# Fitting a minibinder to a Pseudomonas DUF3757 protein

The surface this binder covers on a DUF3757 domain-containing protein from Pseudomonas spans several strands, their neighbouring loops and a short helical stretch, mixing hydrophobic patches with charged side chains.

Target sequence: MMHSKIAIGALVFMALTGQTLAADISSCPDVSAIKSSPYSDPALGTFADGFKYEASSNGKKWEGVTAGTDDDYLDPKYKLKAEGFNQANGKLTCIYGGEAVKAGEPGKEVYSNPFLKLHAPE

Starting three-helix minibinder: SEEEIKNAKYQIEHQKKEIPDLIELAKKTKDEELFNSLLSAVKSFIENYVEPFNKAGKDLELVQQTLIATSREINMIFSDIVDQVLQ

In silico complex, binder last:
Amino acid sequence: MMHSKIAIGALVFMALTGQTLAADISSCPDVSAIKSSPYSDPALGTFADGFKYEASSNGKKWEGVTAGTDDDYLDPKYKLKAEGFNQANGKLTCIYGGEAVKAGEPGKEVYSNPFLKLHAPE
Amino acid sequence: SEEEIKNAKYQIEHQKKEIPDLIELAKKTKDEELFNSLLSAVKSFIENYVEPFNKAGKDLELVQQTLIATSREINMIFSDIVDQVLQ
Repeated sequence: MMHSKIAIGALVFMALTGQTLAADISSCPDVSAIKSSPYSDPALGTFADGFKYEASSNGKKWEGVTAGTDDDYLDPKYKLKAEGFNQANGKLTCIYGGEAVKAGEPGKEVYSNPFLKLHAPE
Repeated sequence: SEEEIKNAKYQIEHQKKEIPDLIELAKKTKDEELFNSLLSAVKSFIENYVEPFNKAGKDLELVQQTLIATSREINMIFSDIVDQVLQ
């Protein structure tokens, strides 16, 4: 007759399990939920003009600002999408990119490369 | 083509002209690490893209791909600078 020590170990494992909630890039607002408006702040000097972006998603308010640009990255031509996620310093951060678009006059055309960061509190 | 070379040159000169204003904005953050990140990115832009373009002249596809990638790196640092100034 042999008592197995394995059964006692199994009970201890069950008592140690916990739940964790992991945030990842799927936590980022869909681009369709993001709204933009013109924004300007003289504190940014020559980069004062840009756009403010807001979204409500997953019970959180997401905010971001672009500066030094007349381009609204929500324009469908940029095909904006979430490309990065980071969680640090009490903040969730979503990074959006898309397709660079050529703009301007012949001989003075430049690529406008969409880039947007949205933040929310943890 | 000559048109594409003119566009690439214009974009490089446009980005170079913004560097002093970027440095001034980064100084407002009073964040030494963020300021040094910008200086490193500016140095990389000059050494890896401006200098090779001026010497090579004609590998336009590589220059354009490189400019798009550098734009992403600088935009990430710039966005952090903006966030701290508005904080």

Every structure and outcome here comes from computation, with no affinity measured. Each trial edits the template, meaning the best design so far, and is compared with it. Residues belong to the binder unless assigned to the target.

## Helix 3 and the strands

Val82 rests on target Leu44 and Ala67, while Asp83 forms a salt bridge with target Lys117 and a hydrogen bond with target His119. Does binding get worse or better with V82R and D83S?

Far worse, the prediction says. No reliable pose emerges, so the new contacts are unknown. Putting charge into a hydrophobic patch and removing a salt bridge could both hurt.

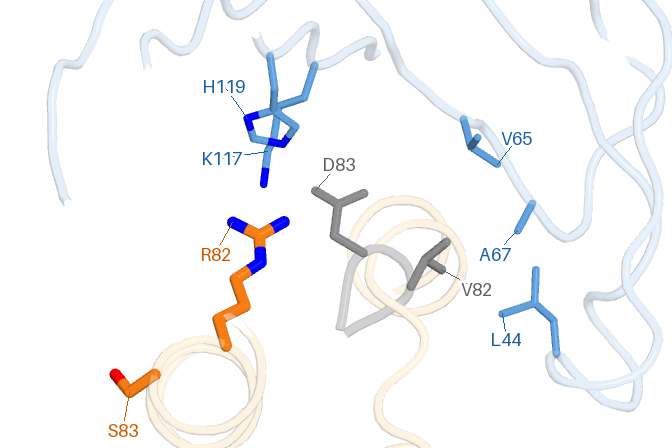
V82R and D83S are overlaid on the template's pose, old side chains gray and new orange, with target Leu44, Ala67, Lys117 and His119 in blue. Here and below, any dashes link polar atoms that lie close in one sampled model; the text follows the consensus of the predictions, so the two can differ.

Ser79 grazes target Phe115 and Lys117, one turn from Val82 and its hydrophobic patch. Is the variant with S79D and V82F going to bind worse?

Yes, it is predicted to bind far worse. Asp79 gains a salt bridge to target Lys117 and Phe82 reaches target Phe47, but Phe78 loses target Ala67. The larger ring may crowd its neighbours.

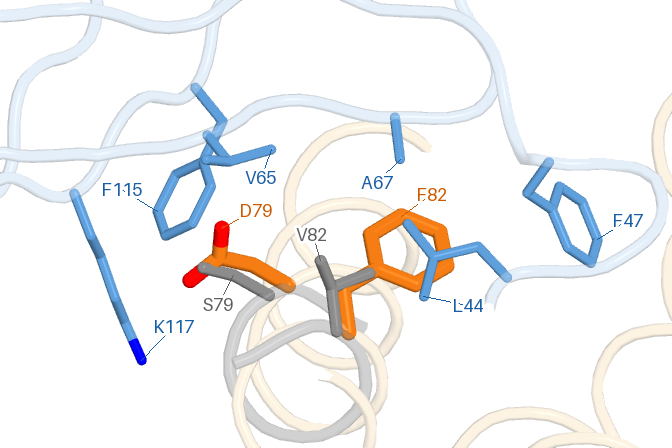
S79D and V82F appear with target Leu44, Phe47, Ala67, Phe115 and Lys117.

## Helix 1 and the loops

Asn7 hydrogen-bonds to the backbone of target Gly107, Lys108 and Glu109, and Asp21 to target Thr46. What would you anticipate from N7E and D21I?

A decline in predicted binding. Glu7 trades its hydrogen bonds for a salt bridge to target Lys102, close to the like-charged target Glu109. Ile21 keeps only target Phe47. Either loss of polar contact might be responsible.

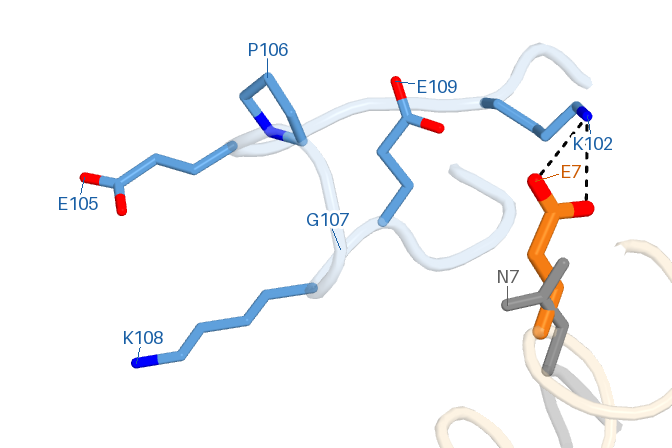
N7E is shown with target Lys102 and Glu105 through Glu109.

## Along helix 3

Ile68 lies against target Tyr111, and Val82 against target Leu44 and Ala67. True or false: I68A with V82M boosts affinity.

False; predicted affinity goes down. Ala68 merely brushes target Asn113, while Met82 adds target Val65 and Thr66. Lost packing at 68 or excess bulk at 82 could explain it.

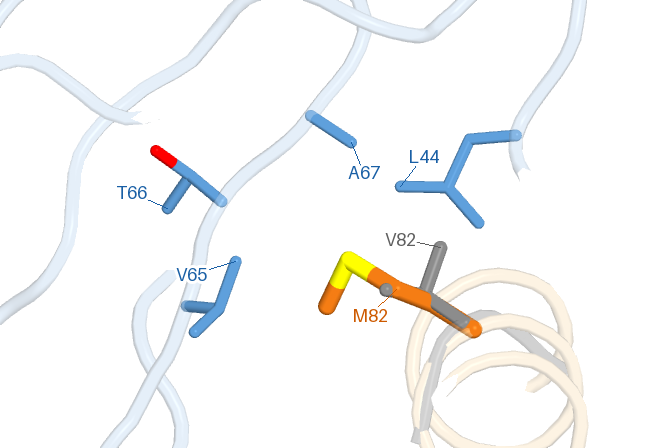
V82M is drawn with target Leu44, Val65, Thr66 and Ala67.

Neither Thr70 nor Glu73 touches the target consistently. How would T70I and E73V change the interaction?

They are predicted to strengthen it greatly, and this variant becomes the template. The new side chains also lack lasting contacts, but the pose shifts and Asn75 gains a hydrogen bond to the backbone of target Asn113. A more hydrophobic helix may settle differently, though direct contacts do not explain the gain.

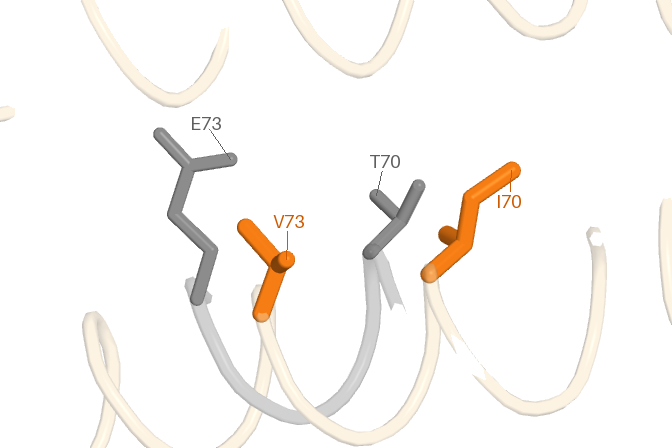
T70I and E73V are shown with no target residue near enough to draw.

Phe78 contacts target Phe47 and Ala67, while Asp83 pairs with target Lys117 and His119. Compared with the template, do F78K and D83W improve binding?

Yes, predicted binding improves, and both edits join the template. Lys78 lies on target Phe47, and Trp83 gives up the salt bridge to cover target Glu63 and His119. The pose shifts, bringing Phe45, Asp59 and Leu62 onto the target's N-terminal helix. Lysine's hydrocarbon stem and tryptophan's broad ring may suit these surfaces, but neither edit earns the credit alone.

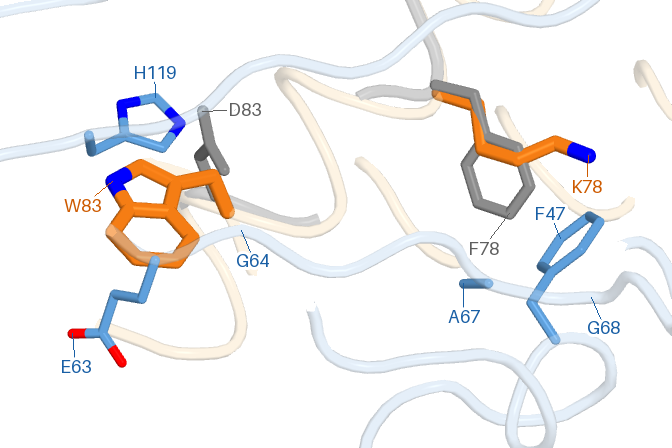
F78K and D83W appear in overlaid binders with target Phe47, Glu63, Ala67 and His119.

## Helix 2 and the interface edges

Lys28 hydrogen-bonds to the backbone of target Ala43, and Tyr49 touches target Lys5. Is binding worse or better with K28M and Y49W?

Most likely neither, by prediction, so the template stays. Met28 only skims target Ala43 and Trp49 has no regular partner, suggesting that the original contacts contribute little.

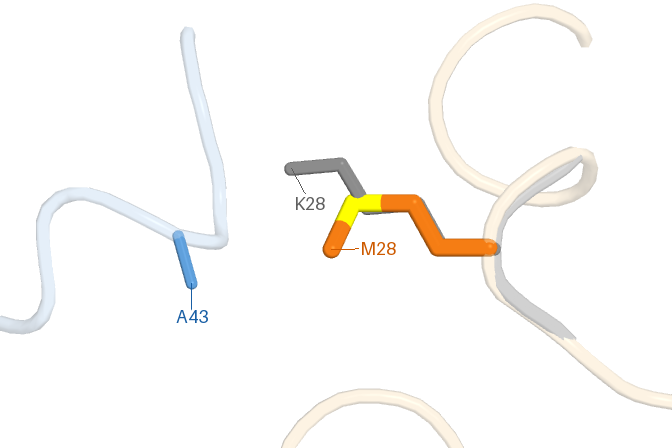
K28M is shown beside target Ala43.

Asn7 bonds to the target loop around Lys108, and Phe45 meets target Gly9 and Phe13. Will the variant with N7Y and F45S bind worse?

No, about equally in the model, and it is not carried forward. In a shifted pose, Tyr7 leans on target Lys102 and Gly107, Ser45 on target Leu11, and His14 on target Val110. New packing may offset the lost hydrogen bonds.

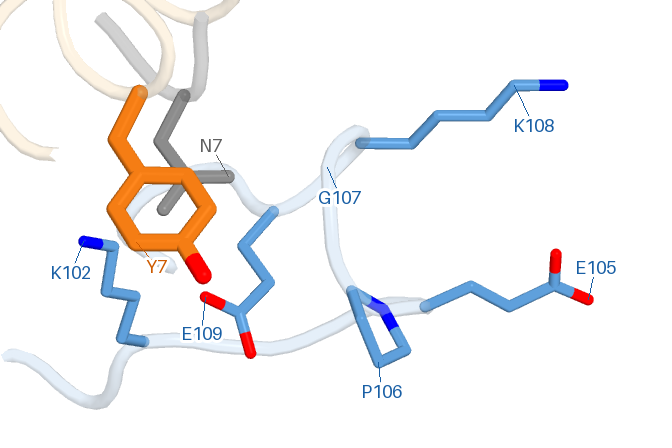
N7Y appears with target Lys102 and Glu105 through Glu109.

Phe53 sits on target Met2 and Ile6, and Trp83 on target Glu63 and His119. What would you expect from F53L and W83D?

Essentially no predicted change, leaving the template as it is. Leu53 loses contact, while Asp83 recovers its bonds to target Lys117 and His119. Polar pairing at 83 apparently substitutes for aromatic packing.

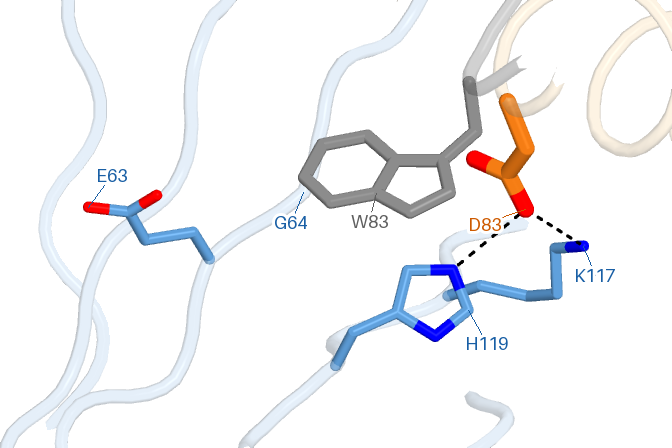
W83D is drawn with target Glu63, Gly64, Lys117 and His119.

Asp21 hydrogen-bonds to target Thr46 and touches target Phe47; Trp83 covers target Glu63 and His119. True or false: D21V with W83N raises affinity.

False; computed affinity falls sharply. Val21 retains only target Phe47, and Asn83 scarcely reaches target His119. Asparagine offers neither tryptophan's surface nor aspartate's charge, which may compound the lost hydrogen bond at 21.

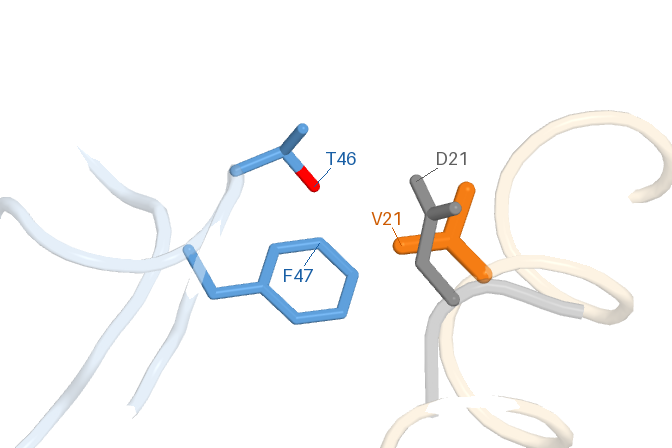
D21V is shown with target Thr46 and Phe47.

## Helix 3 and its neighbours

Ser71 hydrogen-bonds to target Asn113, while Arg72 pairs with target Glu83 and rests on target Phe115. How would S71P and R72E affect the interaction?

They are expected to weaken it severely. Both new residues make only glancing contacts. Proline probably disturbs the helix, and glutamate cannot replace a salt bridge to another acid.

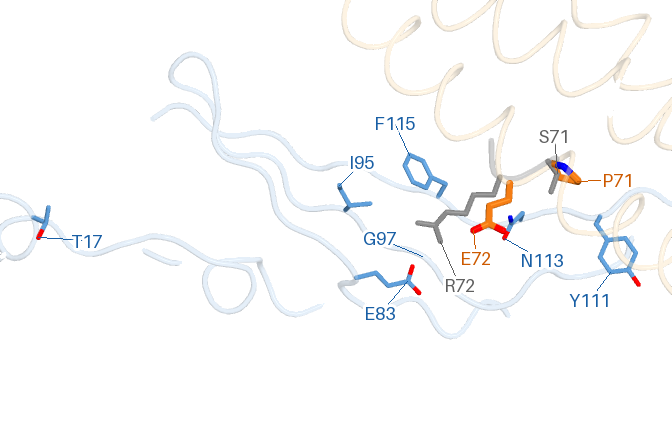
S71P and R72E appear with target Glu83, Tyr111, Asn113 and Phe115.

Phe53 touches target Met2 and Ile6, and Leu86 nestles among target Asp41, Leu44 and Val65. Do F53M and L86F improve on the template?

No, predicted binding is on a par, and the template stands. The pose shifts, Met53 disengages, and Phe86 meets target Tyr39, Glu63 and Val65. The helix end seems to have room for alternative packing.

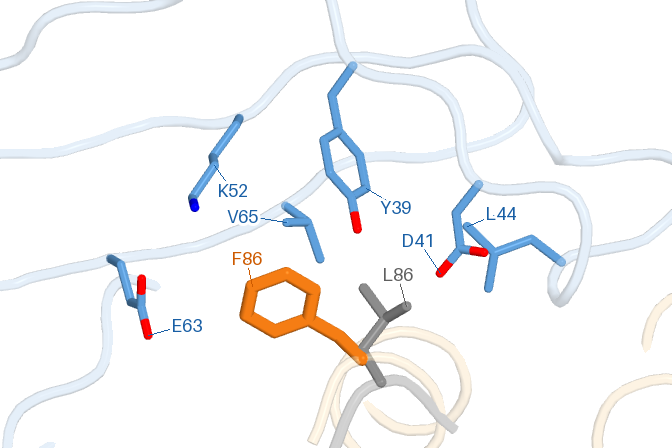
L86F is drawn with target Tyr39, Asp41, Leu44, Glu63 and Val65.

Phe45 lies against target Gly9 and Phe13, and Ser79 against target Phe115. Do F45Y and S79M make binding worse or better?

Much worse, according to the prediction. Tyr45 loses contact, and although Met79 reaches target Thr66 and Phe115 through Lys117, Asn75 comes off target Phe115. Since a variant with serine at 45 is tolerated, crowding at 79 is a plausible cause.

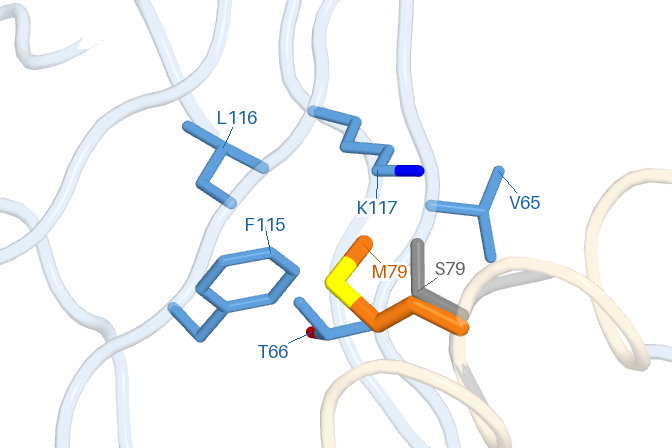
S79M is shown with target Val65, Thr66 and Phe115 through Lys117.

Phe53 contacts target Met2 and Ile6, and Lys78 contacts target Phe47. Is the variant with F53V and K78I going to bind worse?

No, it is modelled to bind about equally, and the template remains. Val53 keeps target Ile6 and Ile78 keeps target Phe47, suggesting that position 78 does not need a positive charge.

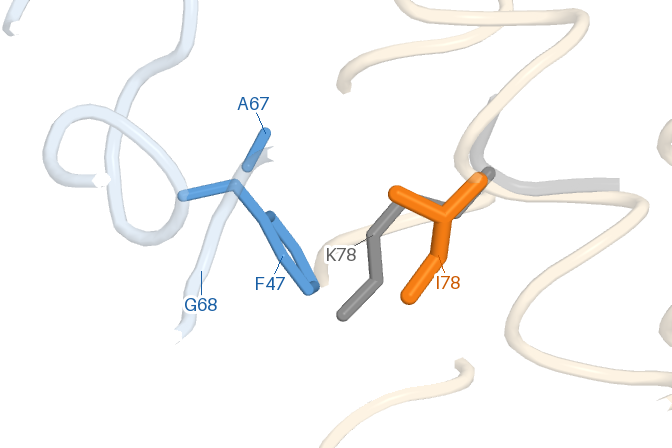
K78I appears with target Phe47, Ala67 and Gly68.

Leu22 and Lys78 both press on target Phe47. What outcome would you anticipate for L22R with K78M?

A decline in computed binding. Arg22 still contacts that ring, but Met78 hardly does and Leu25 loses it. A charge at 22 may loosen this hydrophobic cluster.

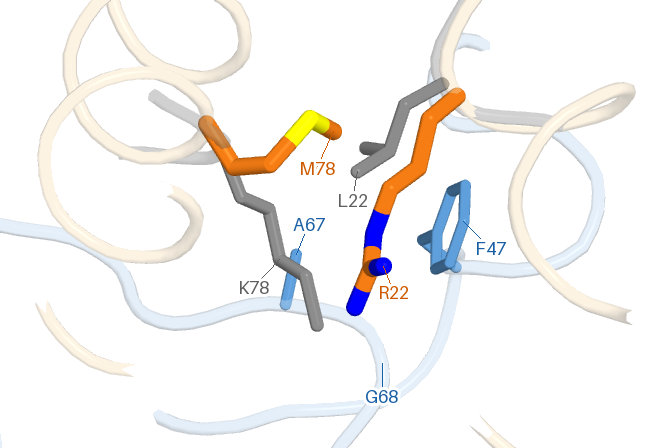
L22R and K78M are drawn with target Phe47, Ala67 and Gly68.

Ser71 bonds to target Asn113, and Met76 touches target Thr17, Gln19 and Phe115. True or false: S71L with M76Y increases affinity.

False; modelled affinity drops. Leu71 only grazes target Tyr111 and Asn113, while Tyr76 lies on target Phe115 and Lys117. As with proline, losing serine's hydrogen bond may matter, although the edit at 76 could contribute.

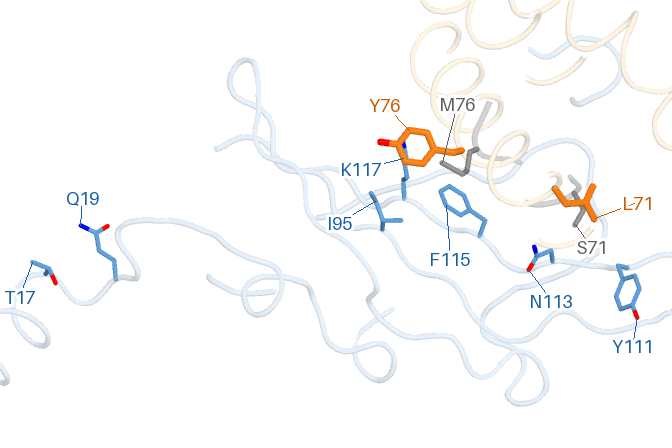
S71L and M76Y appear with target Thr17, Gln19, Asn113, Phe115 and Lys117.

## Around the perimeter

Asn7 hydrogen-bonds to target Gly107 through Glu109, and Gln64 to target Tyr111. How would N7E and Q64F change the interaction?

The prediction suggests little change, so the template is kept. Glu7 again pairs with target Lys102, and Phe64 keeps contact with target Tyr111. This points to D21I in the earlier decline with N7E, unless Phe64 compensates here.

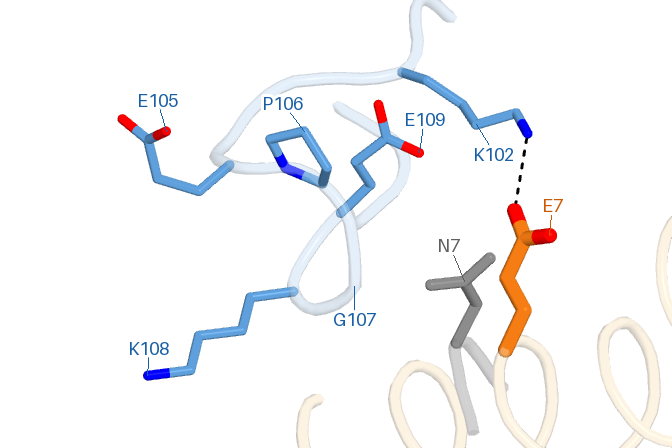
N7E is drawn with target Lys102, Gly107, Lys108 and Glu109.

Phe53 rests on target Met2 and Ile6, and Trp83 on target Glu63 and His119. Does the version with F53K and W83D bind better than the template?

No, expected binding is level, and neither edit is kept. Lys53 finds no stable partner, while Asp83 again bonds to target Lys117 and His119. The contacts at 53 appear dispensable.

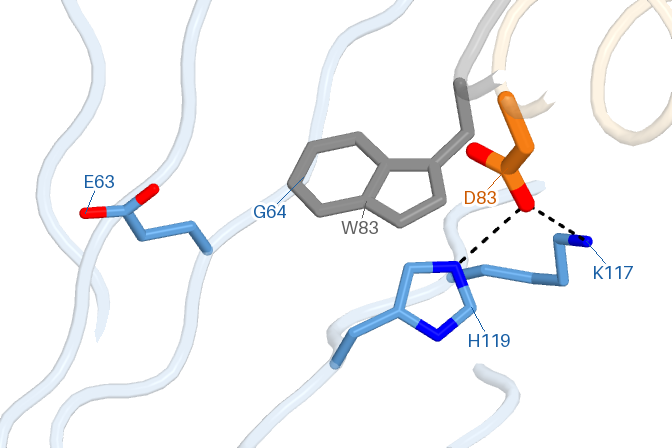
W83D is shown beside target Glu63, Gly64, Lys117 and His119.

Val42 brushes target Phe13, and Leu62 sits against target Ile6. Does binding get worse or better with V42D and L62M?

Far worse, by prediction. The pose shifts, Asp42 has no lasting target contact, Met62 moves to target Met1, and Gln64 loses its hydrogen bond to target Tyr111. Aspartate might disrupt the binder's own packing, but the contacts leave the cause open.

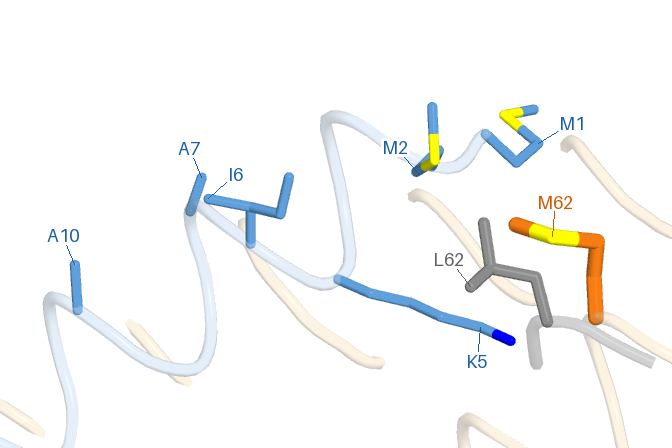
L62M appears with target Met1, Met2, Lys5 and Ile6.

## The whole interface

The best design carries T70I, E73V, F78K and D83W. It has a confidently modelled interface and is predicted to bind far better than the start.

Final sequence: SEEEIKNAKYQIEHQKKEIPDLIELAKKTKDEELFNSLLSAVKSFIENYVEPFNKAGKDLELVQQTLIAISRVINMIKSDIVWQVLQ

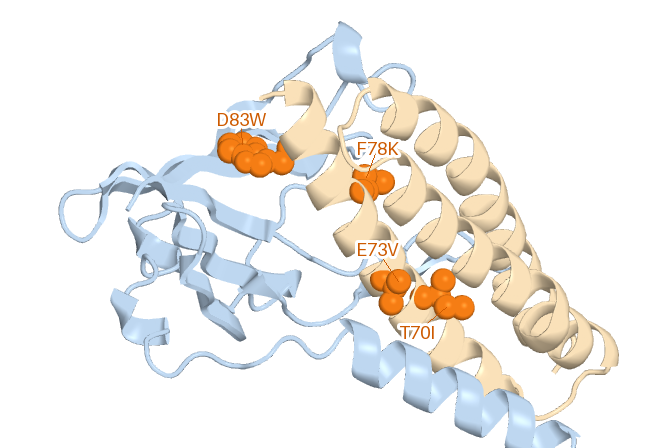
The final complex shows the target in pale blue and the binder in pale orange, with T70I, E73V, F78K and D83W as orange spheres.

The predictions favor an interface carried by helix 3, with hydrophobic Ile68 on target Tyr111, small polar Ser71 bonded to target Asn113, positive Arg72 paired with target Glu83, and Met76 on target Phe115. Compact side chains suit 79 and 82. Hydrophobic Ile70 and Val73 together bring the largest gain, and in the final pose Val73 reaches target Phe13 and Thr17. Position 78 accepts lysine or isoleucine against target Phe47, while 83 accepts tryptophan's packing or aspartate's salt bridge.

On helix 1, the predictions favor Asp21 bonding to target Thr46 and leucines at 22 and 25 around target Phe47. Elsewhere, positions 7, 28, 49, 53, 64 and 86 look more tolerant.

Because the edits come in pairs, these preferences are inferences. They argue against bulk at 79 or 82, charge at 22, 42 or 82, proline within helix 3, charge reversal at 72, and removing the hydrogen bonds at 21 and 71.